# A nanobody against an Rrf2 family transcriptional regulator

The target, an Rrf2 family transcriptional regulator from the Microgenomates group: MFRLSQKADYGLMLLSSLARSKKLIPISAIAQKNQISPKFLSQVANELKKAGILSSKEGISGGYTLARESDEIKLLDVLKVLEGDLIEGKCFEEGHECTCGAGEMWQQMKKQMEATLGKKTVADLVGAKGVDGE

The starting nanobody, numbered sequentially rather than by an antibody scheme: EVQLQASGGGLVQAGGSLRLSCAASRSSSFIFGFGWYRQAPGKQRELVASINLYRDEDYPDSVKGRFAISRDNAENTVYLQMNSLKPEDTAVYYCNTRSAGKGDFWGQGTQVTVSS

The two are predicted to dock like this:
């Protein structure tokens, strides 16, 4: 499926917001600005934190920030954390003998997609806006 | 699905060491992290070590400096080296994986008993 889930879409939006600010931001502030459920956005943020993509600080002044530089966070890793493997099927499962005749084609497509996404980082989300450049 | 097998528990004298291991079976799921937890009788399960996609390690103060987590991505195996063990470390120890879209997967617990 080449369609982003709501979870992935919100994860990318969250990372873009944090990369632009470069400071600690409460989830409630980001959720309010984007009209998103704070609970759902917190779940997404927590998954990214568990993967090492985000850091958080608890308390009244708490919030989230990137755990590392935006150019060190590959978008492929973000999407895999939130979605799992981007192309799934029996031919990709370890130990499965693919009998469909198209298995090599699917493996090659997966490789090319991952190679393309593996060249992009969270920094590219900030630059993708264009007008302000940042 | 991911299946986990934990091993390495046992009885040890205070001040001693144990090394726990937990192997994840093959899976199509992307595994981005592992954790070790423990549960003593009458207490809630608590985190004692975690390691993430970038190999950052996290420990509560109660075990920091004494426990060390590591992972072998080639074998999908996570380890917990426990040194300077205290009777307070006595608990059932569990490992889990963190993978997208599947929730957390938990291994069978292994008993660690530290005698004084």

All structures and changes in binding described here were computed, not measured.

## CDR3 and target Lys50

For the Arg98Leu variant, predicted affinity for the target rose relative to the starting design. Binder Arg98, in CDR3, had rested against target Lys50, bringing like charges close together. Leu98 was uncharged, and its backbone formed a hydrogen bond to that lysine. Relief of repulsion was the likeliest reason for the gain, which came even though binder Ala100 lost its contact with target Val81. This design became the current lead.

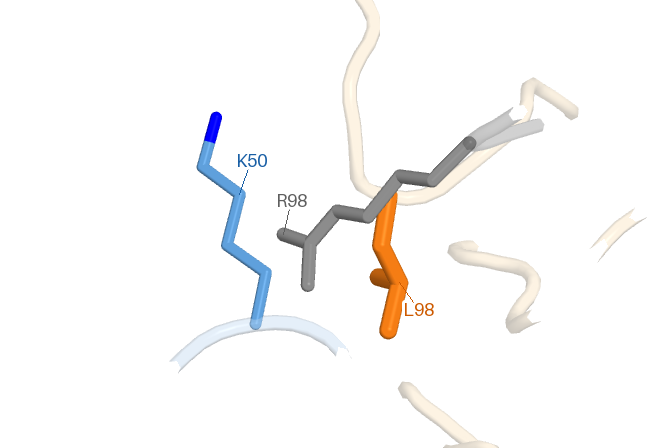
Arg98Leu is shown beside target Lys50, with the old side chain in gray, the new one in orange and the target's residues in blue. The close-ups each come from a single predicted structure, whose polar contacts are dashed; the text goes by what most predictions agree on, which may be fewer bonds.

## CDR2 and CDR1 around target Ala51

When Leu53Thr was engineered into the current lead, the target was predicted to find it a far looser partner. Binder Leu53, in CDR2, had lain against target Ala51 and Asp77 and made a backbone-to-backbone hydrogen bond with Ala51. With threonine, the complex could not be modelled reliably. A shorter, more polar side chain that branches close to the backbone may have failed to fill leucine's space and steady that bond. Leu53 was kept.

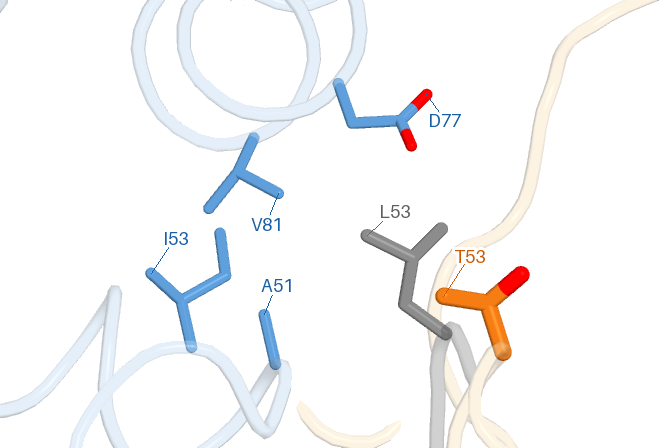
Leu53Thr is shown with target Ala51, Ile53, Asp77 and Val81.

With Ser27Glu + Tyr54Ser, predicted binding went down sharply. In CDR1, binder Ser27 had been hydrogen-bonded to target Glu94, while in CDR2, Tyr54 had covered target Gly52, Ile53 and Arg68. No dependable binding arrangement emerged for the variant. Glutamate could have been repelled by Glu94, and serine offers little of tyrosine's broad surface, but the two effects could not be separated. Neither replacement was adopted.

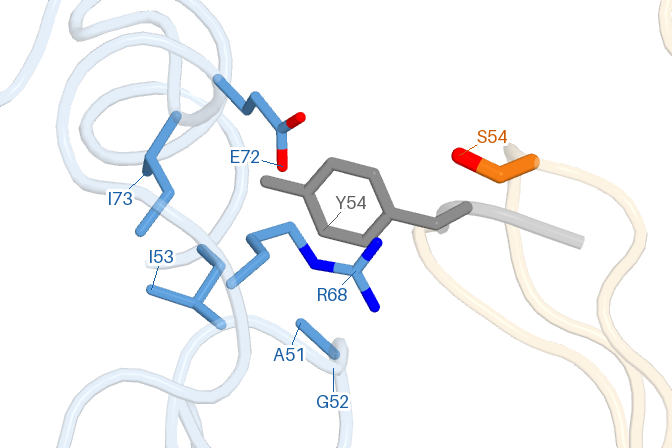
Tyr54Ser, with the variant laid onto the earlier design's pose, is shown near target Gly52, Ile53 and Arg68.

The binder was next changed by Phe32Trp, and what followed was a large predicted impairment. The ring of binder Phe32, in CDR1, had sat against target Lys50, Ala51 and Val81. The tryptophan variant could not be placed on the target with any certainty. Although both residues are aromatic, the fused double ring was probably too large for this space. The current lead was unchanged.

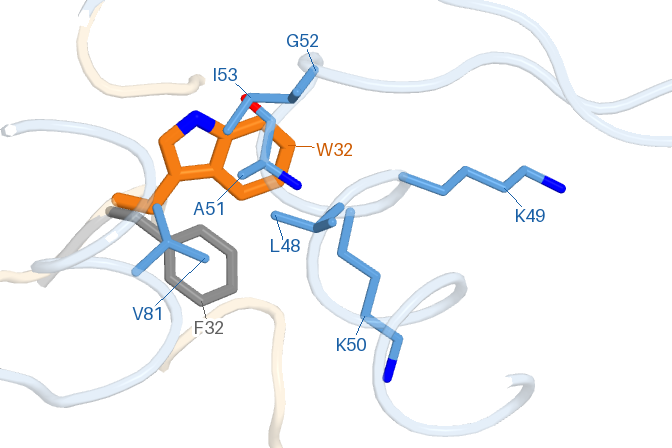
Phe32Trp, with the variant laid onto the earlier design's pose, is shown among target residues including Lys50, Ala51 and Val81.

Then came Phe32Leu + Asn52Ile, which worsened predicted binding. Binder Phe32 had occupied the Lys50, Ala51 and Val81 patch of the target, with Asn52 of CDR2 also against Ala51. The variant docked differently: Leu32 met target Leu4, Met113 and Leu117, and Ile52 met target Gln112, Met113 and Thr116. These aliphatic side chains may have suited another, largely nonpolar surface, but the new contacts did not make a better design. Neither replacement could be blamed alone, and both were dropped.

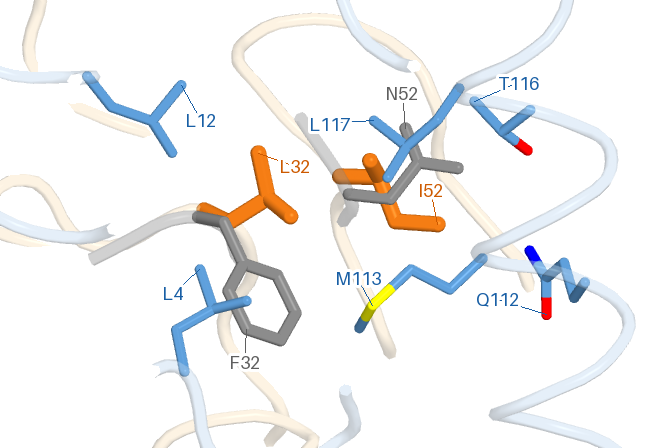
Phe32Leu + Asn52Ile, with the old binder laid onto the new pose, is shown with target Leu4, Gln112, Met113, Thr116 and Leu117.

Applied to the current lead, Leu53Gly strongly disfavored binding in the prediction. As with threonine, no trustworthy model of the complex was obtained. Glycine can still make a backbone hydrogen bond, but it has no side chain to lay against target Ala51 and Asp77, and it makes a loop more flexible. Together, the two results suggested that leucine's nonpolar bulk helped hold CDR2 in place, and Leu53 stayed.

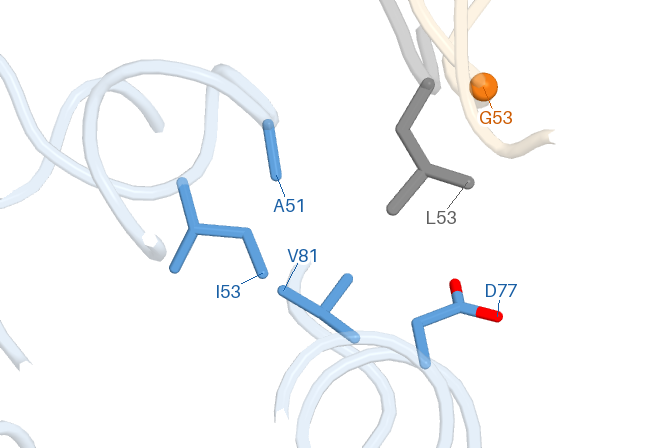
Leu53Gly is shown with target Ala51, Ile53, Asp77 and Val81.

For the Ser28Thr + Phe32Tyr variant, modelled affinity rose above that of the current lead. Binder Ser28, in CDR1, had only grazed target Asp85 and Glu93, and Thr28 grazed just Asp85. Tyr32 kept phenylalanine's contacts with target Lys50, Ala51 and Val81, as might be expected from a ring of the same shape with an added hydroxyl. Elsewhere, binder Leu98 exchanged its backbone hydrogen bond to Lys50 for a packing contact, and binder Ala100 settled against target Glu83.

The gain could not be assigned to either replacement, although it showed that position 32 tolerated tyrosine. Both were carried forward in the new lead.

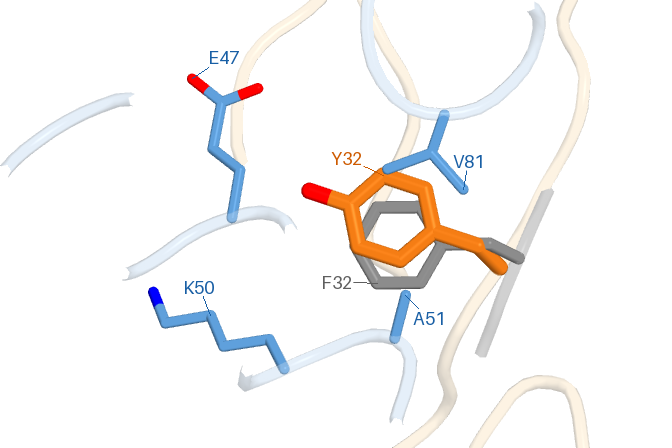
Phe32Tyr is shown with target Glu47, Lys50, Ala51 and Val81.

## The stretch from target Lys80 to Gly84 and its surroundings

Once Ala100Gly was introduced, the target was predicted to find the binder a tighter partner. Binder Ala100, in CDR3, had pressed against target Glu83, whereas Gly100 only brushed target Lys80, Val81, Glu83 and Gly84. Next door, binder Gly101 gained a backbone-to-backbone hydrogen bond with Val81. Removing the methyl group probably let the loop approach more closely or take a shape that alanine disfavors. This design became the current lead.

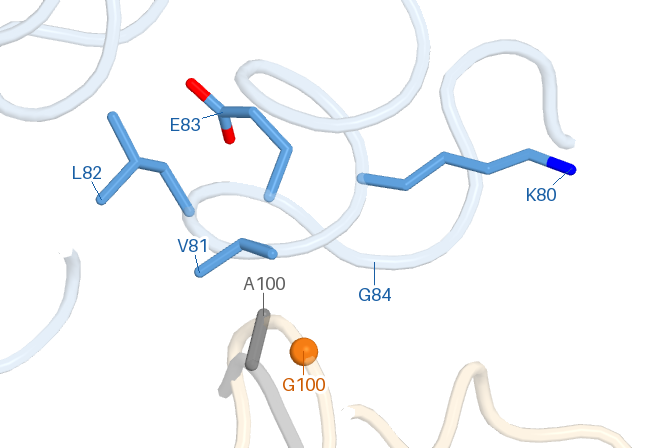
Ala100Gly is shown beside target Lys80, Val81, Leu82, Glu83 and Gly84.

With Gly33Ser + Asp104Glu, predicted binding went up. Binder Gly33, in CDR1, had made no consistent contact with the target, and Ser33 made only a glancing one with target Lys50. Position 104, in CDR3, had no lasting contact as either aspartate or glutamate. The hydrogen bond between binder Gly101 and target Val81 disappeared, so it was evidently dispensable here. The contacts did not explain the improvement, and neither replacement was tested alone. Both entered the current lead.

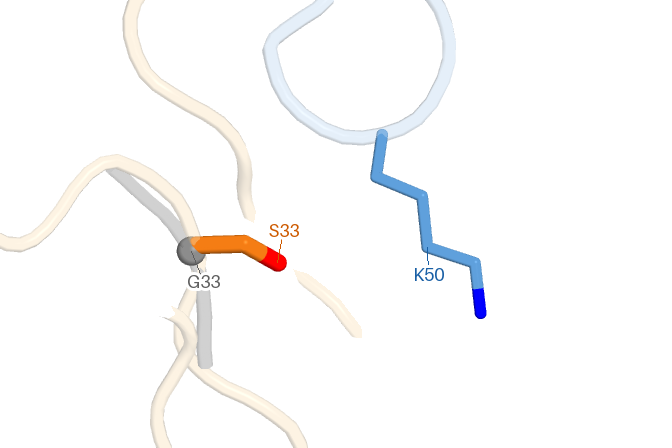
Gly33Ser is shown near target Lys50.

The binder was then changed by Gly100His, and the computed result was a severe impairment. Where glycine had lightly skimmed the target, His100 lay against target Leu82, Glu83 and Gly84 and hydrogen-bonded to the backbone of Leu82 and Glu83. A longer list of contacts can therefore accompany a poorer design. Fitting in the ring may have strained CDR3 or cost it a conformation open to glycine. Gly100 was retained.

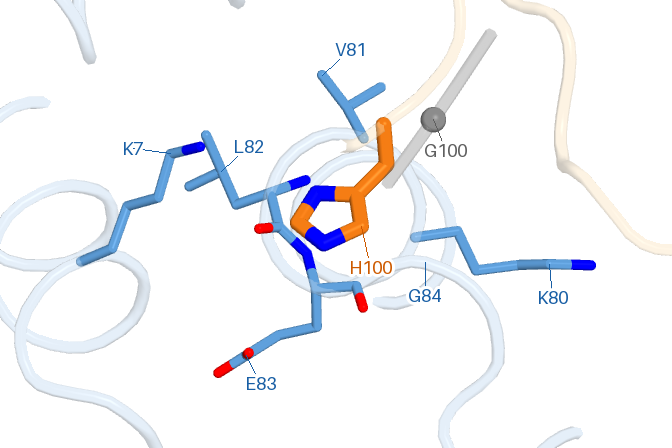
Gly100His is shown with target Lys7 and the stretch from Lys80 to Gly84.

Next was Tyr32Asn, which weakened predicted binding. Binder Asn32 still touched target Ala51 and Val81 and added a hydrogen bond to the backbone of Val81, but it lost tyrosine's contact with target Lys50. The new bond apparently did not repay the loss of a flat ring, which can cover both small nonpolar residues and the hydrocarbon part of a lysine. With tryptophan also disfavored, a single six-membered ring seemed the best fit, and Tyr32 remained.

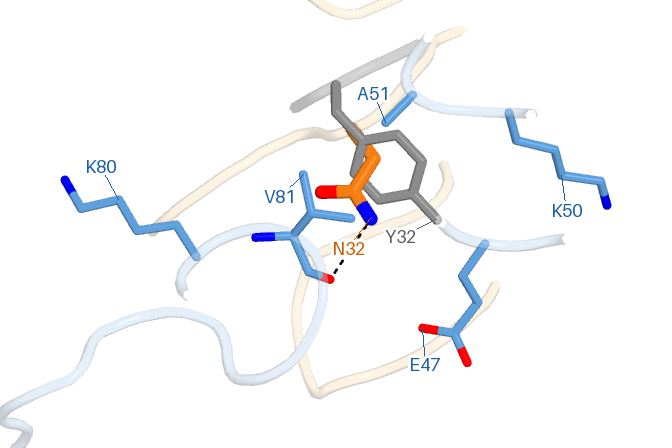
Tyr32Asn is shown with target Glu47, Lys50, Ala51, Lys80 and Val81.

Applied to the current lead, Phe30Asp + Gly100Val heavily disfavored predicted binding. Binder Phe30, in CDR1, had rested on target Lys80 and Val81, which binder Gly100 also brushed. The variant yielded no credible arrangement on the target. Aspartate might have been expected to pair with Lys80, but it removed a nonpolar ring from Val81, while valine put a branched side chain where there had been none. Either could have been responsible, and neither was kept.

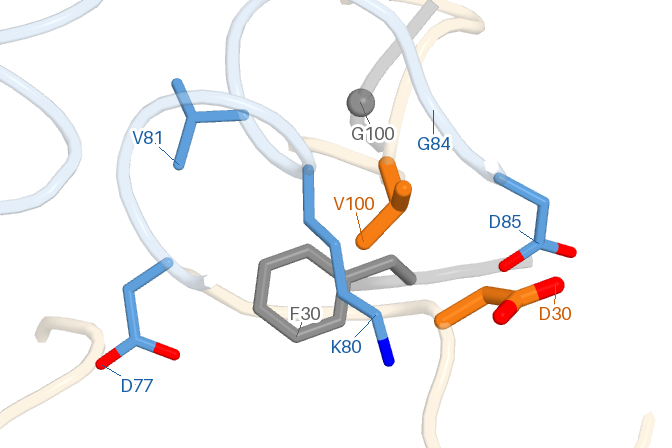
Phe30Asp + Gly100Val is shown with target Asp77, Lys80, Val81, Gly84 and Asp85.

## CDR2 at target Arg68, and CDR3 at target Val81

For the Tyr54Arg variant, predicted affinity fell far below that of the current lead. Binder Tyr54 had spanned target Gly52, Ile53 and Arg68. Arg54 kept only the contact with Arg68, and placed its own positive charge beside that residue. The backbone hydrogen bond between binder Leu53 and target Ala51 was lost as well. Repulsion and the loss of the ring's coverage probably combined to unsettle CDR2, so Tyr54 stayed.

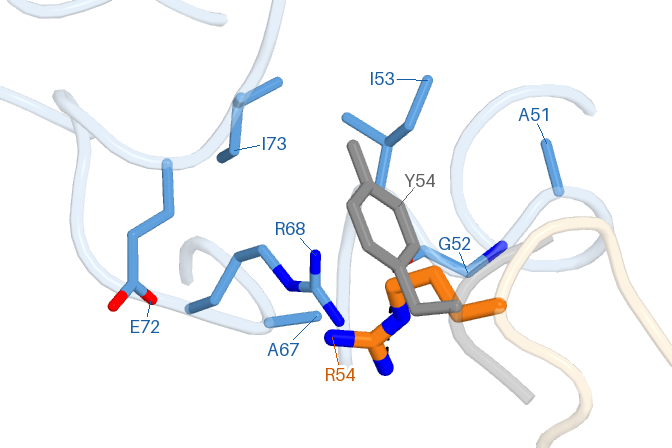
Tyr54Arg is shown among target residues including Gly52, Ile53, Arg68 and Glu72.

When Gly100Phe was built into the binder, the target was predicted to find it a much looser partner. Binder Phe100 made firmer contact than glycine had with target Lys80, Val81 and Gly84, yet this did not help. A polar ring and a nonpolar ring had now both fared badly here, and even alanine had been inferior to glycine. Size or backbone freedom therefore seemed to matter more than polarity, and Gly100 was kept.

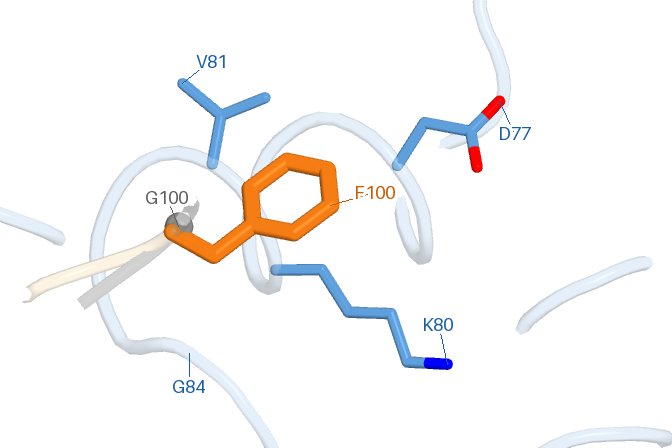
Gly100Phe is shown with target Asp77, Lys80, Val81 and Gly84.

With Asn52Leu + Tyr54His, computed binding dropped steeply. Binder Asn52 had sat against target Ala51 and Gly52, whereas Leu52 only skimmed these and target Lys50. His54 held on to target Arg68 but lost Gly52 and Ile53, and binder Leu53 again lost its backbone hydrogen bond with target Ala51. The resemblance to Tyr54Arg suggested that tyrosine's coverage helped seat the loop, although the replacement at position 52 could have contributed. Neither was adopted.

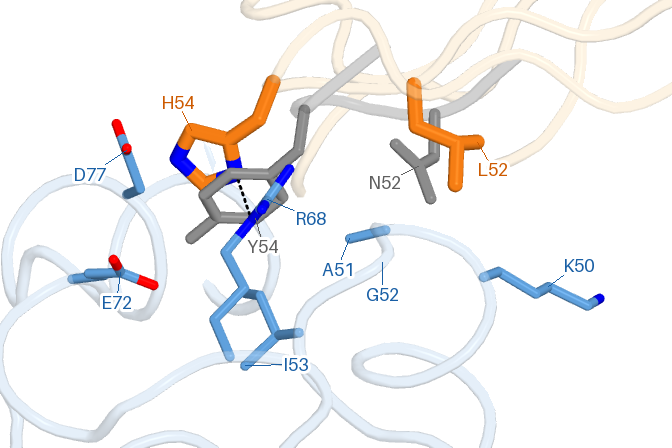
Asn52Leu + Tyr54His is shown with target residues including Lys50, Ala51, Gly52, Ile53 and Arg68.

## The complex and the target's preferences

The best design overall carried Ser28Thr + Phe32Tyr + Gly33Ser + Arg98Leu + Ala100Gly + Asp104Glu. It was predicted to bind far better than the starting nanobody, and its interface was modelled with confidence.

Its sequence: EVQLQASGGGLVQAGGSLRLSCAASRSTSFIYSFGWYRQAPGKQRELVASINLYRDEDYPDSVKGRFAISRDNAENTVYLQMNSLKPEDTAVYYCNTLSGGKGEFWGQGTQVTVSS

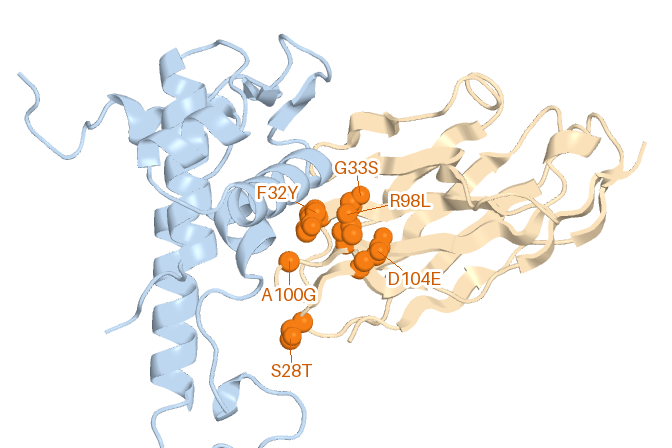
The whole final complex is shown with the target in pale blue, the binder in pale orange and the side chains that differ from the start as orange spheres.

The predictions favored a binder that covered target Ala51 and Val81 and their neighbors with well-fitted rings and nonpolar side chains. In CDR1, that meant a single aromatic ring at position 32, tyrosine or phenylalanine, against target Lys50, Ala51 and Val81. Phe30 lay on target Lys80 and Val81, though it was never replaced alone.

In CDR2, the predictions favored leaving the original residues in place. Leu53 supplied nonpolar bulk beside target Asp77 and a backbone hydrogen bond to target Ala51, while Tyr54 spread across target Gly52, Ile53 and Arg68. Asn52, against target Ala51 and Gly52, was changed only in combination, and the salt bridge from Asp56 to target Arg68 went untested. In CDR3, the preferences were for uncharged leucine at position 98, beside target Lys50, and glycine at position 100. Thr28, Ser33 and Glu104 came in through favorable pairs, but their individual value remained unknown.

The predictions argued against positive charge facing target Lys50 or Arg68, smaller side chains at binder position 53, tryptophan or a small polar residue at position 32, and bulk at position 100. Added hydrogen bonds did not compensate where the side chain appeared to fit poorly.